Client: The target is the DNA polymerase beta domain region of a bacterial protein. What is its site like?

Consultant: It is a helical surface of hydrophobic side chains and aspartates, beside a strand and a polar loop. All the structures and effects on binding we discuss are predicted by computation, not measured.

Client: The target sequence is: MTPSIESDPILRAFLERIASVRPLIKRIVLFGSRARGTHRSDSDYDVLLVVSRKDDALLDVLYDAVMDVLLEHGRLVSLKVFPEREFSRLQSLRSPFMEHVNREGVLIG

The starting nanobody is: QVQLVESGGGLVQAGGSLRLSCAASGFTYELFVRYWYRQAPGKEREWVAAIRLSTGEARYADSVKGRFTISRDNAKNTVYLQMNSLKPEDTAVYYCNVLYRDSSGDQQTYWGQGTQVTVSA

Computed backbone of the complex, before any changes:
């Protein structure tokens, strides 16, 4: 994880707002242009979450955080939320999306 | 078929006002946040305003605070951007956007086609 990613105020705000459900989250990965360093200042934050299970209570907290960050900072955290079992399956299939995430993703939590 | 249709753009003199509308149709899911971006030629997109549909809580970019007001009419599935005290710097294509969660629990966003606002000196 690079220092600029660690200190990014949007990512810090998002991580802070999901703290209550952090024990249910196995992995938090930044990917896309912000992970590559090729982003524009207006680029979205592409974030992948691997979670124990994808239930409504967890999703409510996650998407409230997305909404709050959008309202407070004007930046979209674009979430992809996978249950651990589904993530493992997609990894084994080596889909173009998963290869992209594995190559350039940055673990942020 | 989902659609976001912006309207209300046009040409106005500096100091004038315009009211943009953004009607959403074809969405079968609850819409959570509606927001506006704008983009002038050769510039990056600039976030303008957002409103949480459940509460009416609104936020604005510093460049428009005190001049622009975002509001909602949930019965018509429509949001508005009242733009007062317009300046030539407000000239841009204005896009409305929606944030929602689909039936699989996945985050989705959708952009409208944009409406041109031109503010003459």
């Amino acid at each position: 994880m690079t220092p600029s990613i660690e200190s990014d105020p949007i990512l810090r705000a998002f991580l802070e707002r999901i703290a209550s459900v952090r024990p249910l989250i196995k992995r938090i990965v930044l990917f896309g242009s912000r992970a590559r360093g090729t982003h524009r200042s207006d680029s979205d934050y592409d974030v992948l979450l691997v979670v124990s299970r994808k239930d409504d209570a967890l999703l409510d907290v996650l998407y409230d955080a997305v909404m709050d960050v959008l309202l407070e900072h004007g930046r979209l955290v674009s979430l992809k939320v996978f249950p651990e079992r589904e993530f493992s399956r997609l990894q084994s299939l080596r889909s173009p999306f998963m290869e992209h995430v594995n190559r350039e993703g940055v673990l942020i939590g | 078929q989902v659609q976001l249709v912006e309207s209300g753009g046009g040409l106005v003199q500096a100091g004038g006002s315009l009211r943009l509308s953004c009607a959403a149709s074809g969405f079968t899911y609850e819409l959570f946040v509606r927001y506006w971006y704008r983009q002038a030629p050769g510039k990056e997109r600039e976030w303008v305003a957002a409103i949480r549909l459940s509460t009416g809580e609104a936020r604005y970019a510093d460049s428009v605070k005190g001049r622009f007001t975002i509001s909602r009419d949930n019965a018509k599935n429509t949001v508005y951007l009242q733009m007062n005290s317009l300046k030539p710097e407000d000239t841009a294509v204005y896009y409305c956007n929606v944030l929602y969660r689909d039936s699989s629990g996945d985050q989705q966003t959708y952009w409208g086609q944009g409406t041109q606002v031109t503010v003459s000196a």

Numbering runs sequentially along each chain. Mutated residues are the binder's, and the partners they touch are the target's.

The first trial changes Phe32 to Tyr in CDR1 and Ala50 to Tyr in CDR2. Phe32 rests on Met67, and Ala50 grazes Leu71.

Consultant: That gives a predicted loss. Tyr32 moves to target Tyr63 and Tyr50 meets Leu71, while binder Arg45 loses its salt bridge to Asp42. The added bulk may unsettle the fit.

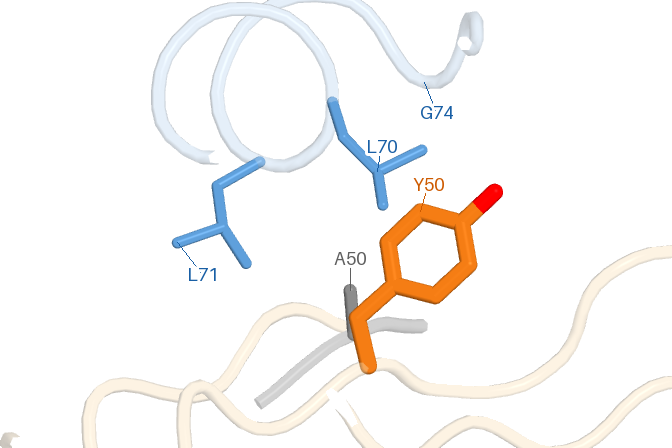
Ala50 to Tyr, with the old side chain gray, the new one orange, and target Leu70, Leu71 and Gly74 blue. Dashes in these pictures mark polar contacts in a single prediction; the text goes by what most predictions agree on, which may be fewer bonds.

Client: What about Phe32 to Tyr with Tyr35 to Arg and Arg59 to Lys? The originals contact Met67, Leu70 and Leu71, respectively.

Consultant: The modelled interaction gets weaker. Tyr32 and Lys59 keep those partners, but Arg35 only skims Leu70 and Leu76, which probably suit a ring better than a charge.

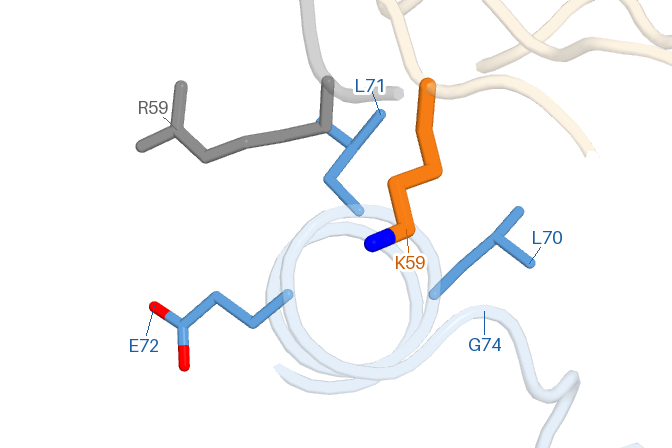
Arg59 to Lys near target Leu70 and Leu71.

Client: And Ser104 to Arg with Thr109 to Val, in CDR3? They lightly touch Lys54 and Leu76.

Consultant: Predicted binding is essentially unchanged, so the starting design remains the current lead. Arg104 adds a hydrogen bond from its backbone to Lys54, without evident benefit.

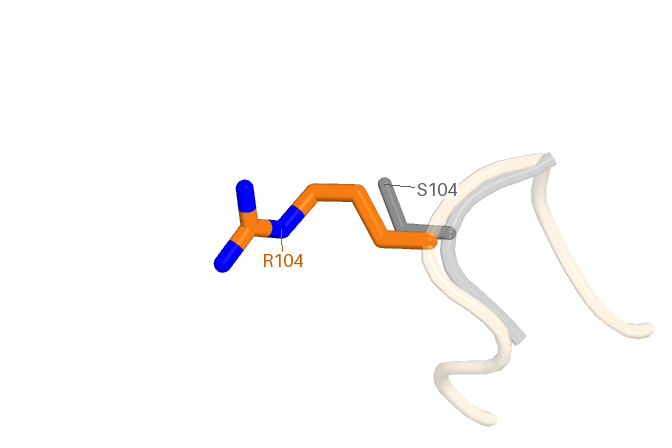
The binder's Ser104 to Arg mutation.

Client: Next are Arg52 to Leu and Gly105 to Asp. Arg52, in CDR2, pairs with Asp68 and lies across Met67 and Leu71. Gly105's backbone hydrogen-bonds to Tyr63.

Consultant: This version is less likely to bind, by the model. Leu52 just brushes Met67, and Asp105 brushes Lys54. Losing either the salt bridge or the hydrogen bond could explain it.

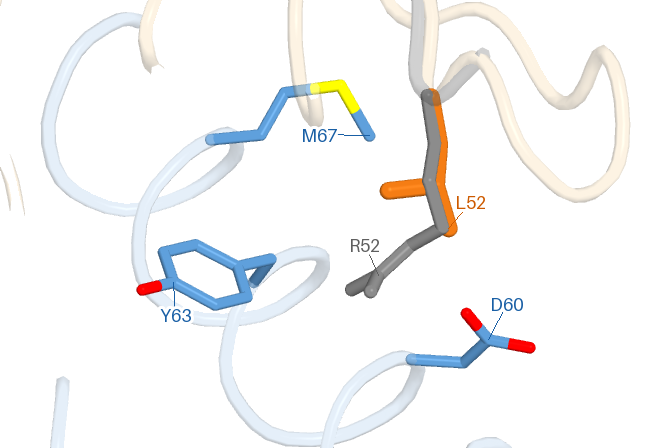
Arg52 to Leu near target Tyr63 and Met67, with the old binder overlaid on the new pose.

Client: How do Tyr35 to Phe and Arg101 to Pro fare? Tyr35 sits against Leu70, while Arg101, in CDR3, pairs with Asp60 and leans on Tyr63.

Consultant: The calculation disfavors them. The Leu70 and Tyr63 contacts survive, but the salt bridge goes and the binder shifts. The lost charge may matter, as may proline's rigidity or the missing hydroxyl.

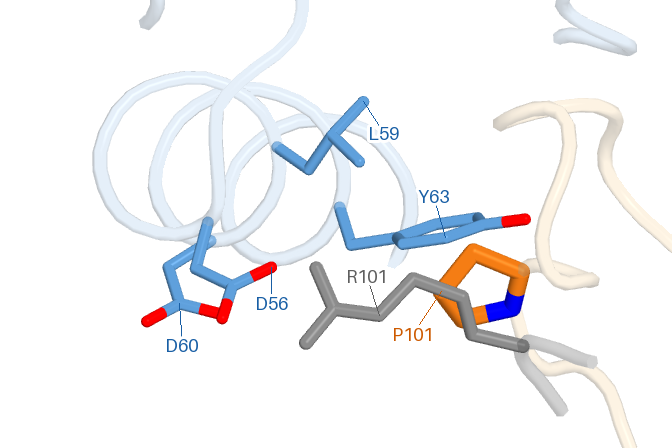
Arg101 to Pro near target Asp60 and Tyr63.

Client: Take Arg52 to Glu with Gln107 to Trp. Arg52 pairs with Asp68. Gln107, in CDR3, touches Tyr63 and Ser78 and hydrogen-bonds to the backbone of Val77 and Leu79.

Consultant: The predicted loss is large, and the model cannot place the binder reliably. Plausibly Asp68 repels the glutamate, and tryptophan cannot reproduce glutamine's bonds to the strand.

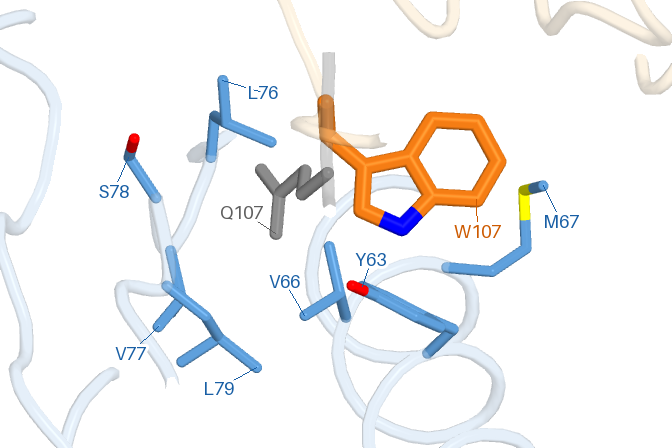
Gln107 to Trp near target Tyr63, Val77 and Leu79.

Client: Now CDR1 takes Tyr29 to His, Phe32 to Leu and Val33 to Ala. Tyr29 has no consistent partner, the other two touch Met67, and Val33 also reaches Leu70.

Consultant: That brings a predicted gain and becomes the current lead. His29 stays unengaged, Leu32 keeps Met67, and Ala33 grazes Leu70. Elsewhere, binder Ala50 meets Leu70, Glu57 meets Leu71, and Arg101 adds a salt bridge to Asp56. Smaller side chains may let their neighbors settle closer.

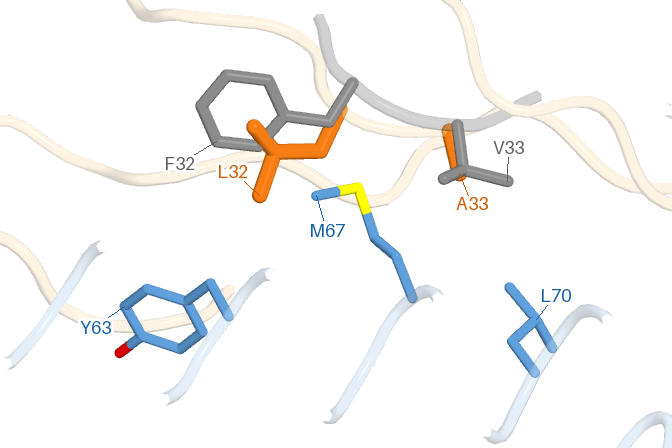
Val33 to Ala and Phe32 to Leu near target Tyr63, Met67 and Leu70.

Client: What of Ser104 to Leu with Thr109 to Val? The old residues only skim Lys54 and Leu76.

Consultant: The modelled interaction gets stronger, and both are carried forward. Their contacts stay marginal and do not explain the gain.

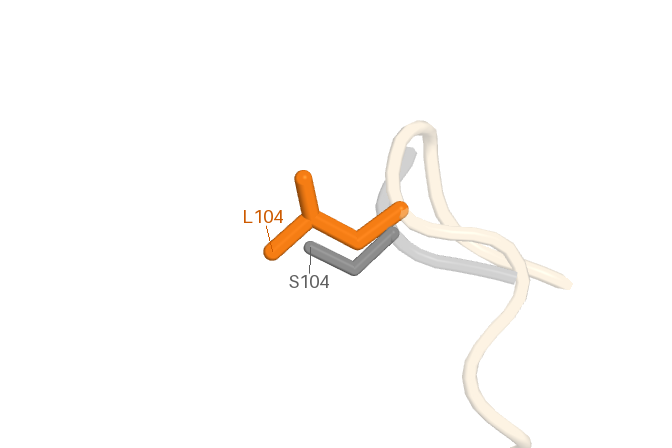
The binder's Ser104 to Leu mutation.

Client: Then come Tyr35 to Glu and Asp106 to Leu. Tyr35 covers Leu70, and Asp106 forms a salt bridge with Lys54.

Consultant: This is a far poorer predicted binder, with no dependable placement. Putting a charge beside Leu70 and removing Lys54's partner could both hurt.

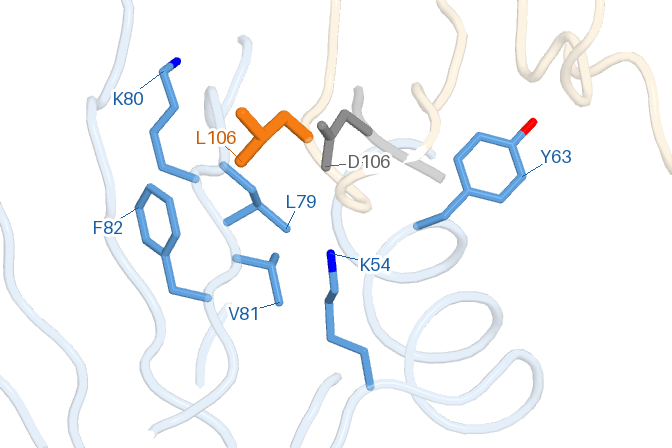
Asp106 to Leu near target Lys54 and Val81.

Client: And Leu104 to Arg with Gln107 to Ala? Leu104 hardly reaches Lys54, while Gln107 bonds to the target strand.

Consultant: The calculation strongly disfavors the pair. Arg104's backbone bonds to Lys54, and Ala107 keeps Tyr63 but loses the strand. Since Arg104 appeared harmless earlier, losing glutamine is the likelier cause, though giving up Leu104 may contribute.

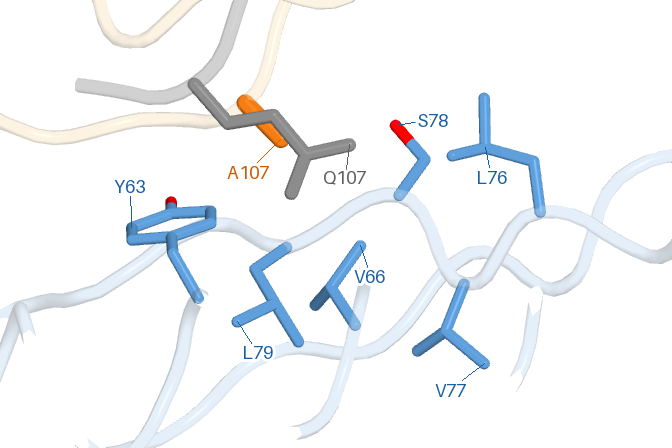
Gln107 to Ala near target Val77, Ser78 and Leu79.

Client: Consider Ala33 to Gly with Ile51 to Thr. Ala33 lightly touches Met67 and Leu70, and Ile51, in CDR2, grazes Leu71.

Consultant: The design is more likely to bind, by the model, and becomes the current lead. Both new residues make only faint contact, but binder Leu99 now presses against Met67 and Leu76, and binder Glu44 against Asp42. The benefit may be indirect, and neither mutation can be credited alone.

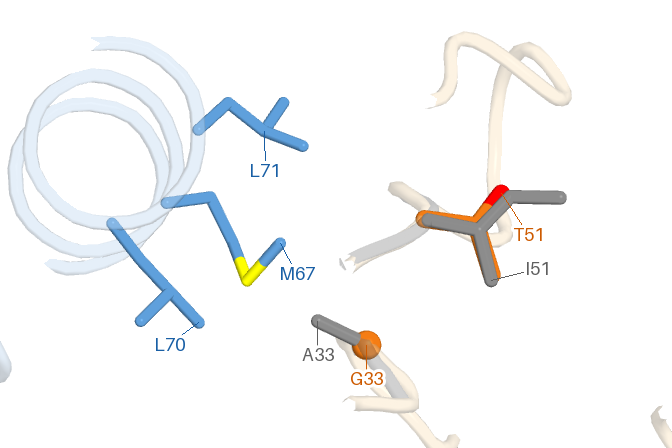
Ala33 to Gly and Ile51 to Thr near target Met67, Leu70 and Leu71.

Client: What follows from Ala50 to Thr and Arg101 to His? Ala50 touches Leu70. Arg101 bridges Asp56 and Asp60 and lies along Leu59 and Tyr63.

Consultant: A predicted loss follows. Thr50 adds Leu71, but His101 retains only Tyr63. Histidine, shorter and mostly neutral, is probably a poor match for the two aspartates.

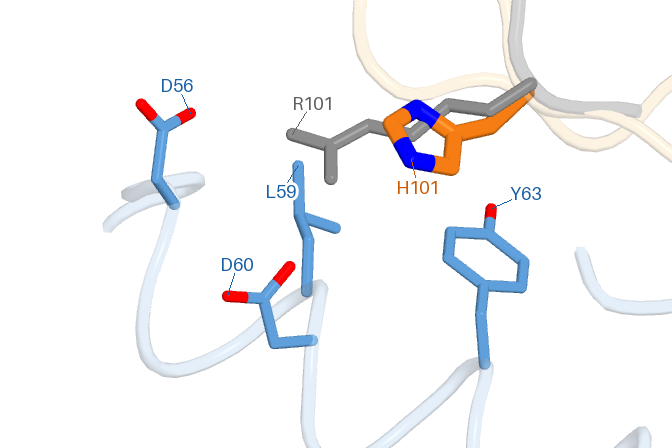
Arg101 to His near target Asp56, Asp60 and Tyr63.

Client: How about Ala58 to Ser and Asp106 to Glu? Ala58 has no lasting contact, and Asp106 pairs with Lys54.

Consultant: The modelled interaction holds about level, and the current lead stays. Ser58 brushes Leu71, and Glu106 preserves the salt bridge, suggesting either acid serves.

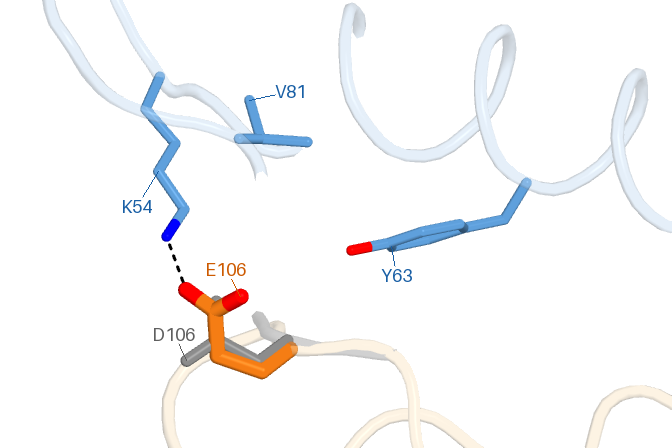
Asp106 to Glu near target Lys54, Tyr63 and Val81.

Client: Next, Arg52 to Ser and Arg59 to Ile. Both arginines touch Leu71, and Arg52 also covers Met67 and now pairs with Asp64 and Asp68.

Consultant: That design is much less likely to bind, by the model. Ile59 contacts Leu71 and Glu72, but Ser52 scarcely reaches the helix. The two missing salt bridges are the likeliest explanation.

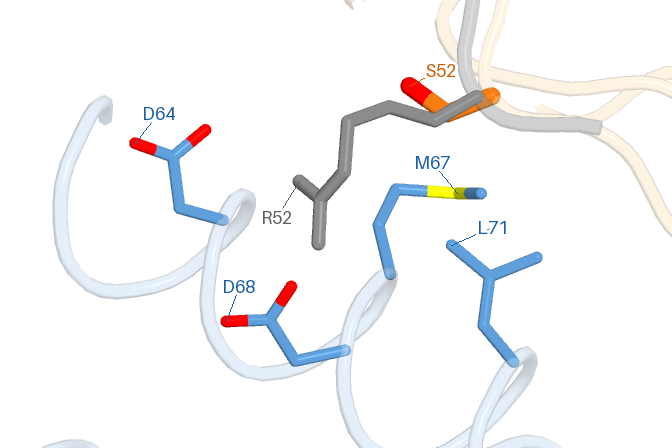
Arg52 to Ser near target Asp64, Met67 and Asp68.

Client: Another trial combines Glu57 to Arg, Leu99 to Phe and Arg101 to Tyr. Glu57 touches Leu71, Leu99 touches Met67 and Leu76, and Arg101 holds Asp56 and Asp60.

Consultant: The modelled interaction gets much weaker. Arg57 pairs with Asp64, but Phe99 keeps only Leu76 and Tyr101 only Tyr63. One new salt bridge apparently cannot offset two lost ones and reduced cover of Met67.

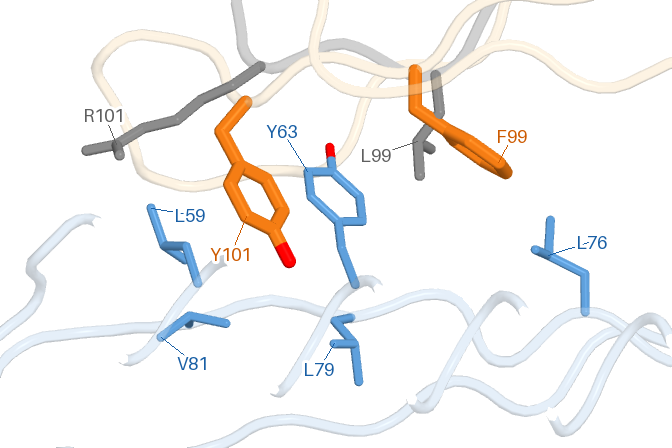
Arg101 to Tyr and Leu99 to Phe near target Tyr63 and Leu76, with the old binder overlaid on the new pose.

Client: What about Tyr35 to Thr and Gly105 to Ser? The ring rests on Leu70, and the glycine backbone bonds to Tyr63.

Consultant: They bring a large predicted loss. Thr35 hardly reaches Leu70, and Ser105 has no stable partner. Threonine is probably too short, and the loop may need glycine's flexibility.

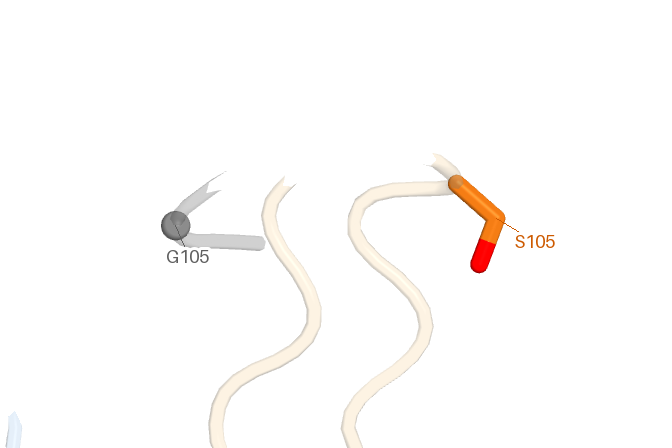
Gly105 to Ser, with the old binder overlaid on the new pose.

Client: And Gly33 to Phe with Gln107 to Ile? Gly33 skims Met67, while Gln107 bonds to Val77 and Leu79.

Consultant: The pair is heavily disfavored by the calculation. Phe33 covers Met67, Leu70 and Leu71, and Ile107 meets Tyr63, Val66 and Leu79. Yet glutamine's hydrogen bonds vanish and binder Ala50 leaves Leu70, so extra hydrophobic contact seems a poor substitute.

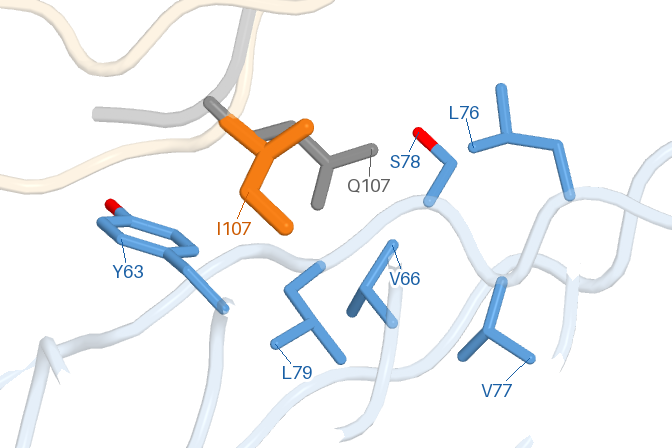
Gln107 to Ile near target Tyr63, Val66 and Leu79.

Client: Now Gly33 to Val, Thr51 to Ile and Leu104 to Gly. The existing contacts are light: Gly33 with Met67, Thr51 with Met67 and Leu71, and Leu104 with Lys54.

Consultant: The result is a poorer predicted binder. Val33 engages Met67, Leu70 and Leu71, Ile51 disengages, and Gly104 still grazes Lys54. Binder Ala50 and Leu99 lose their hydrophobic contacts, perhaps because valine holds them away.

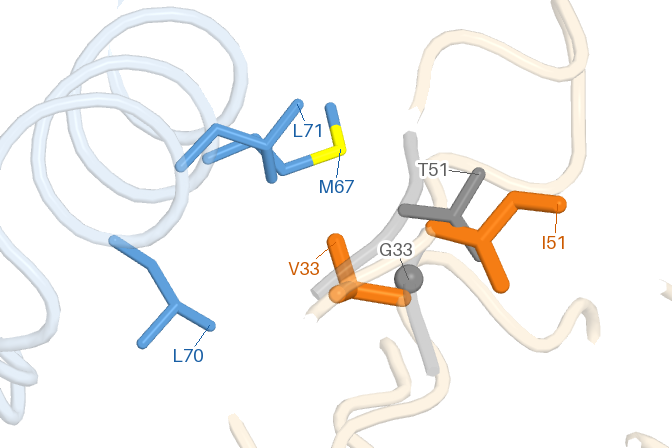
Gly33 to Val and Thr51 to Ile near target Met67, Leu70 and Leu71.

Client: What happens with Gly33 to Glu and Leu104 to Ile, where the old residues brush Met67 and Lys54?

Consultant: Predicted binding falls sharply. Ile104 stays peripheral and Glu33 lies against Met67, while binder Ala50 loses Leu70 and binder Arg52 loses its salt bridge to Asp64. A larger, acidic residue probably fits badly on a hydrophobic patch bordered by aspartates.

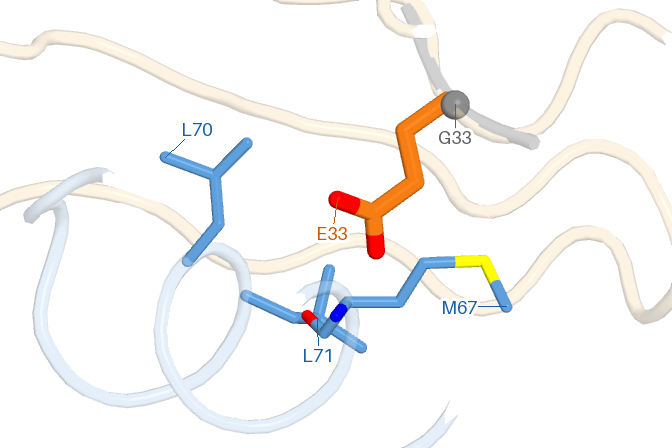
Gly33 to Glu near target Met67, Leu70 and Leu71.

Client: Which design comes out best overall?

Consultant: It carries Tyr29 to His, Phe32 to Leu, Val33 to Gly by way of Ala, Ile51 to Thr, Ser104 to Leu and Thr109 to Val. It is a far better predicted binder than the start, with a confidently modelled interface.

Its sequence is: QVQLVESGGGLVQAGGSLRLSCAASGFTHELLGRYWYRQAPGKEREWVAATRLSTGEARYADSVKGRFTISRDNAKNTVYLQMNSLKPEDTAVYYCNVLYRDSLGDQQVYWGQGTQVTVSA

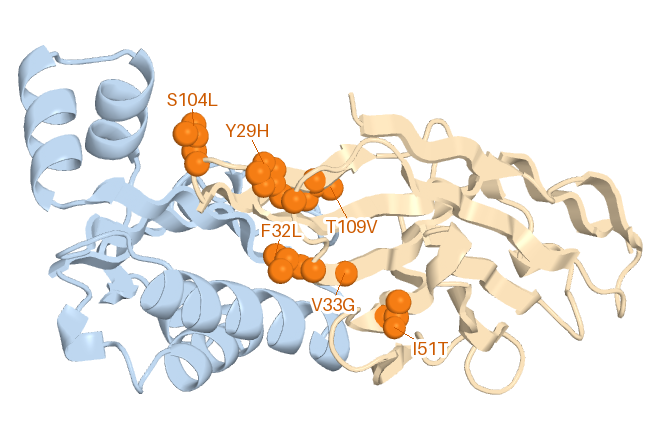
The final complex, with the target pale blue, the binder pale orange and side chains that differ from the start as orange spheres.

Client: So what does this target want from a binder?

Consultant: The predictions favor arginines at binder positions 52 and 101, long enough to lie across hydrophobic residues and reach the target's aspartates. They favor Gln107 for bonding to the strand, Gly105 beside target Tyr63, and an acid at 106 for target Lys54. In the binder's framework, Glu44 and Arg45 hold the polar loop, though no trial varies them.

Around target Met67, Leu70 and Leu71, the model prefers binder Leu32, Tyr35, Ala50 and Leu99, with a very small residue at 33. It disfavors designs that add bulk at 33, put a charge at 35, or trade salt bridges and strand hydrogen bonds for hydrophobic contact. Because the mutations come in groups, each single-position preference remains an inference.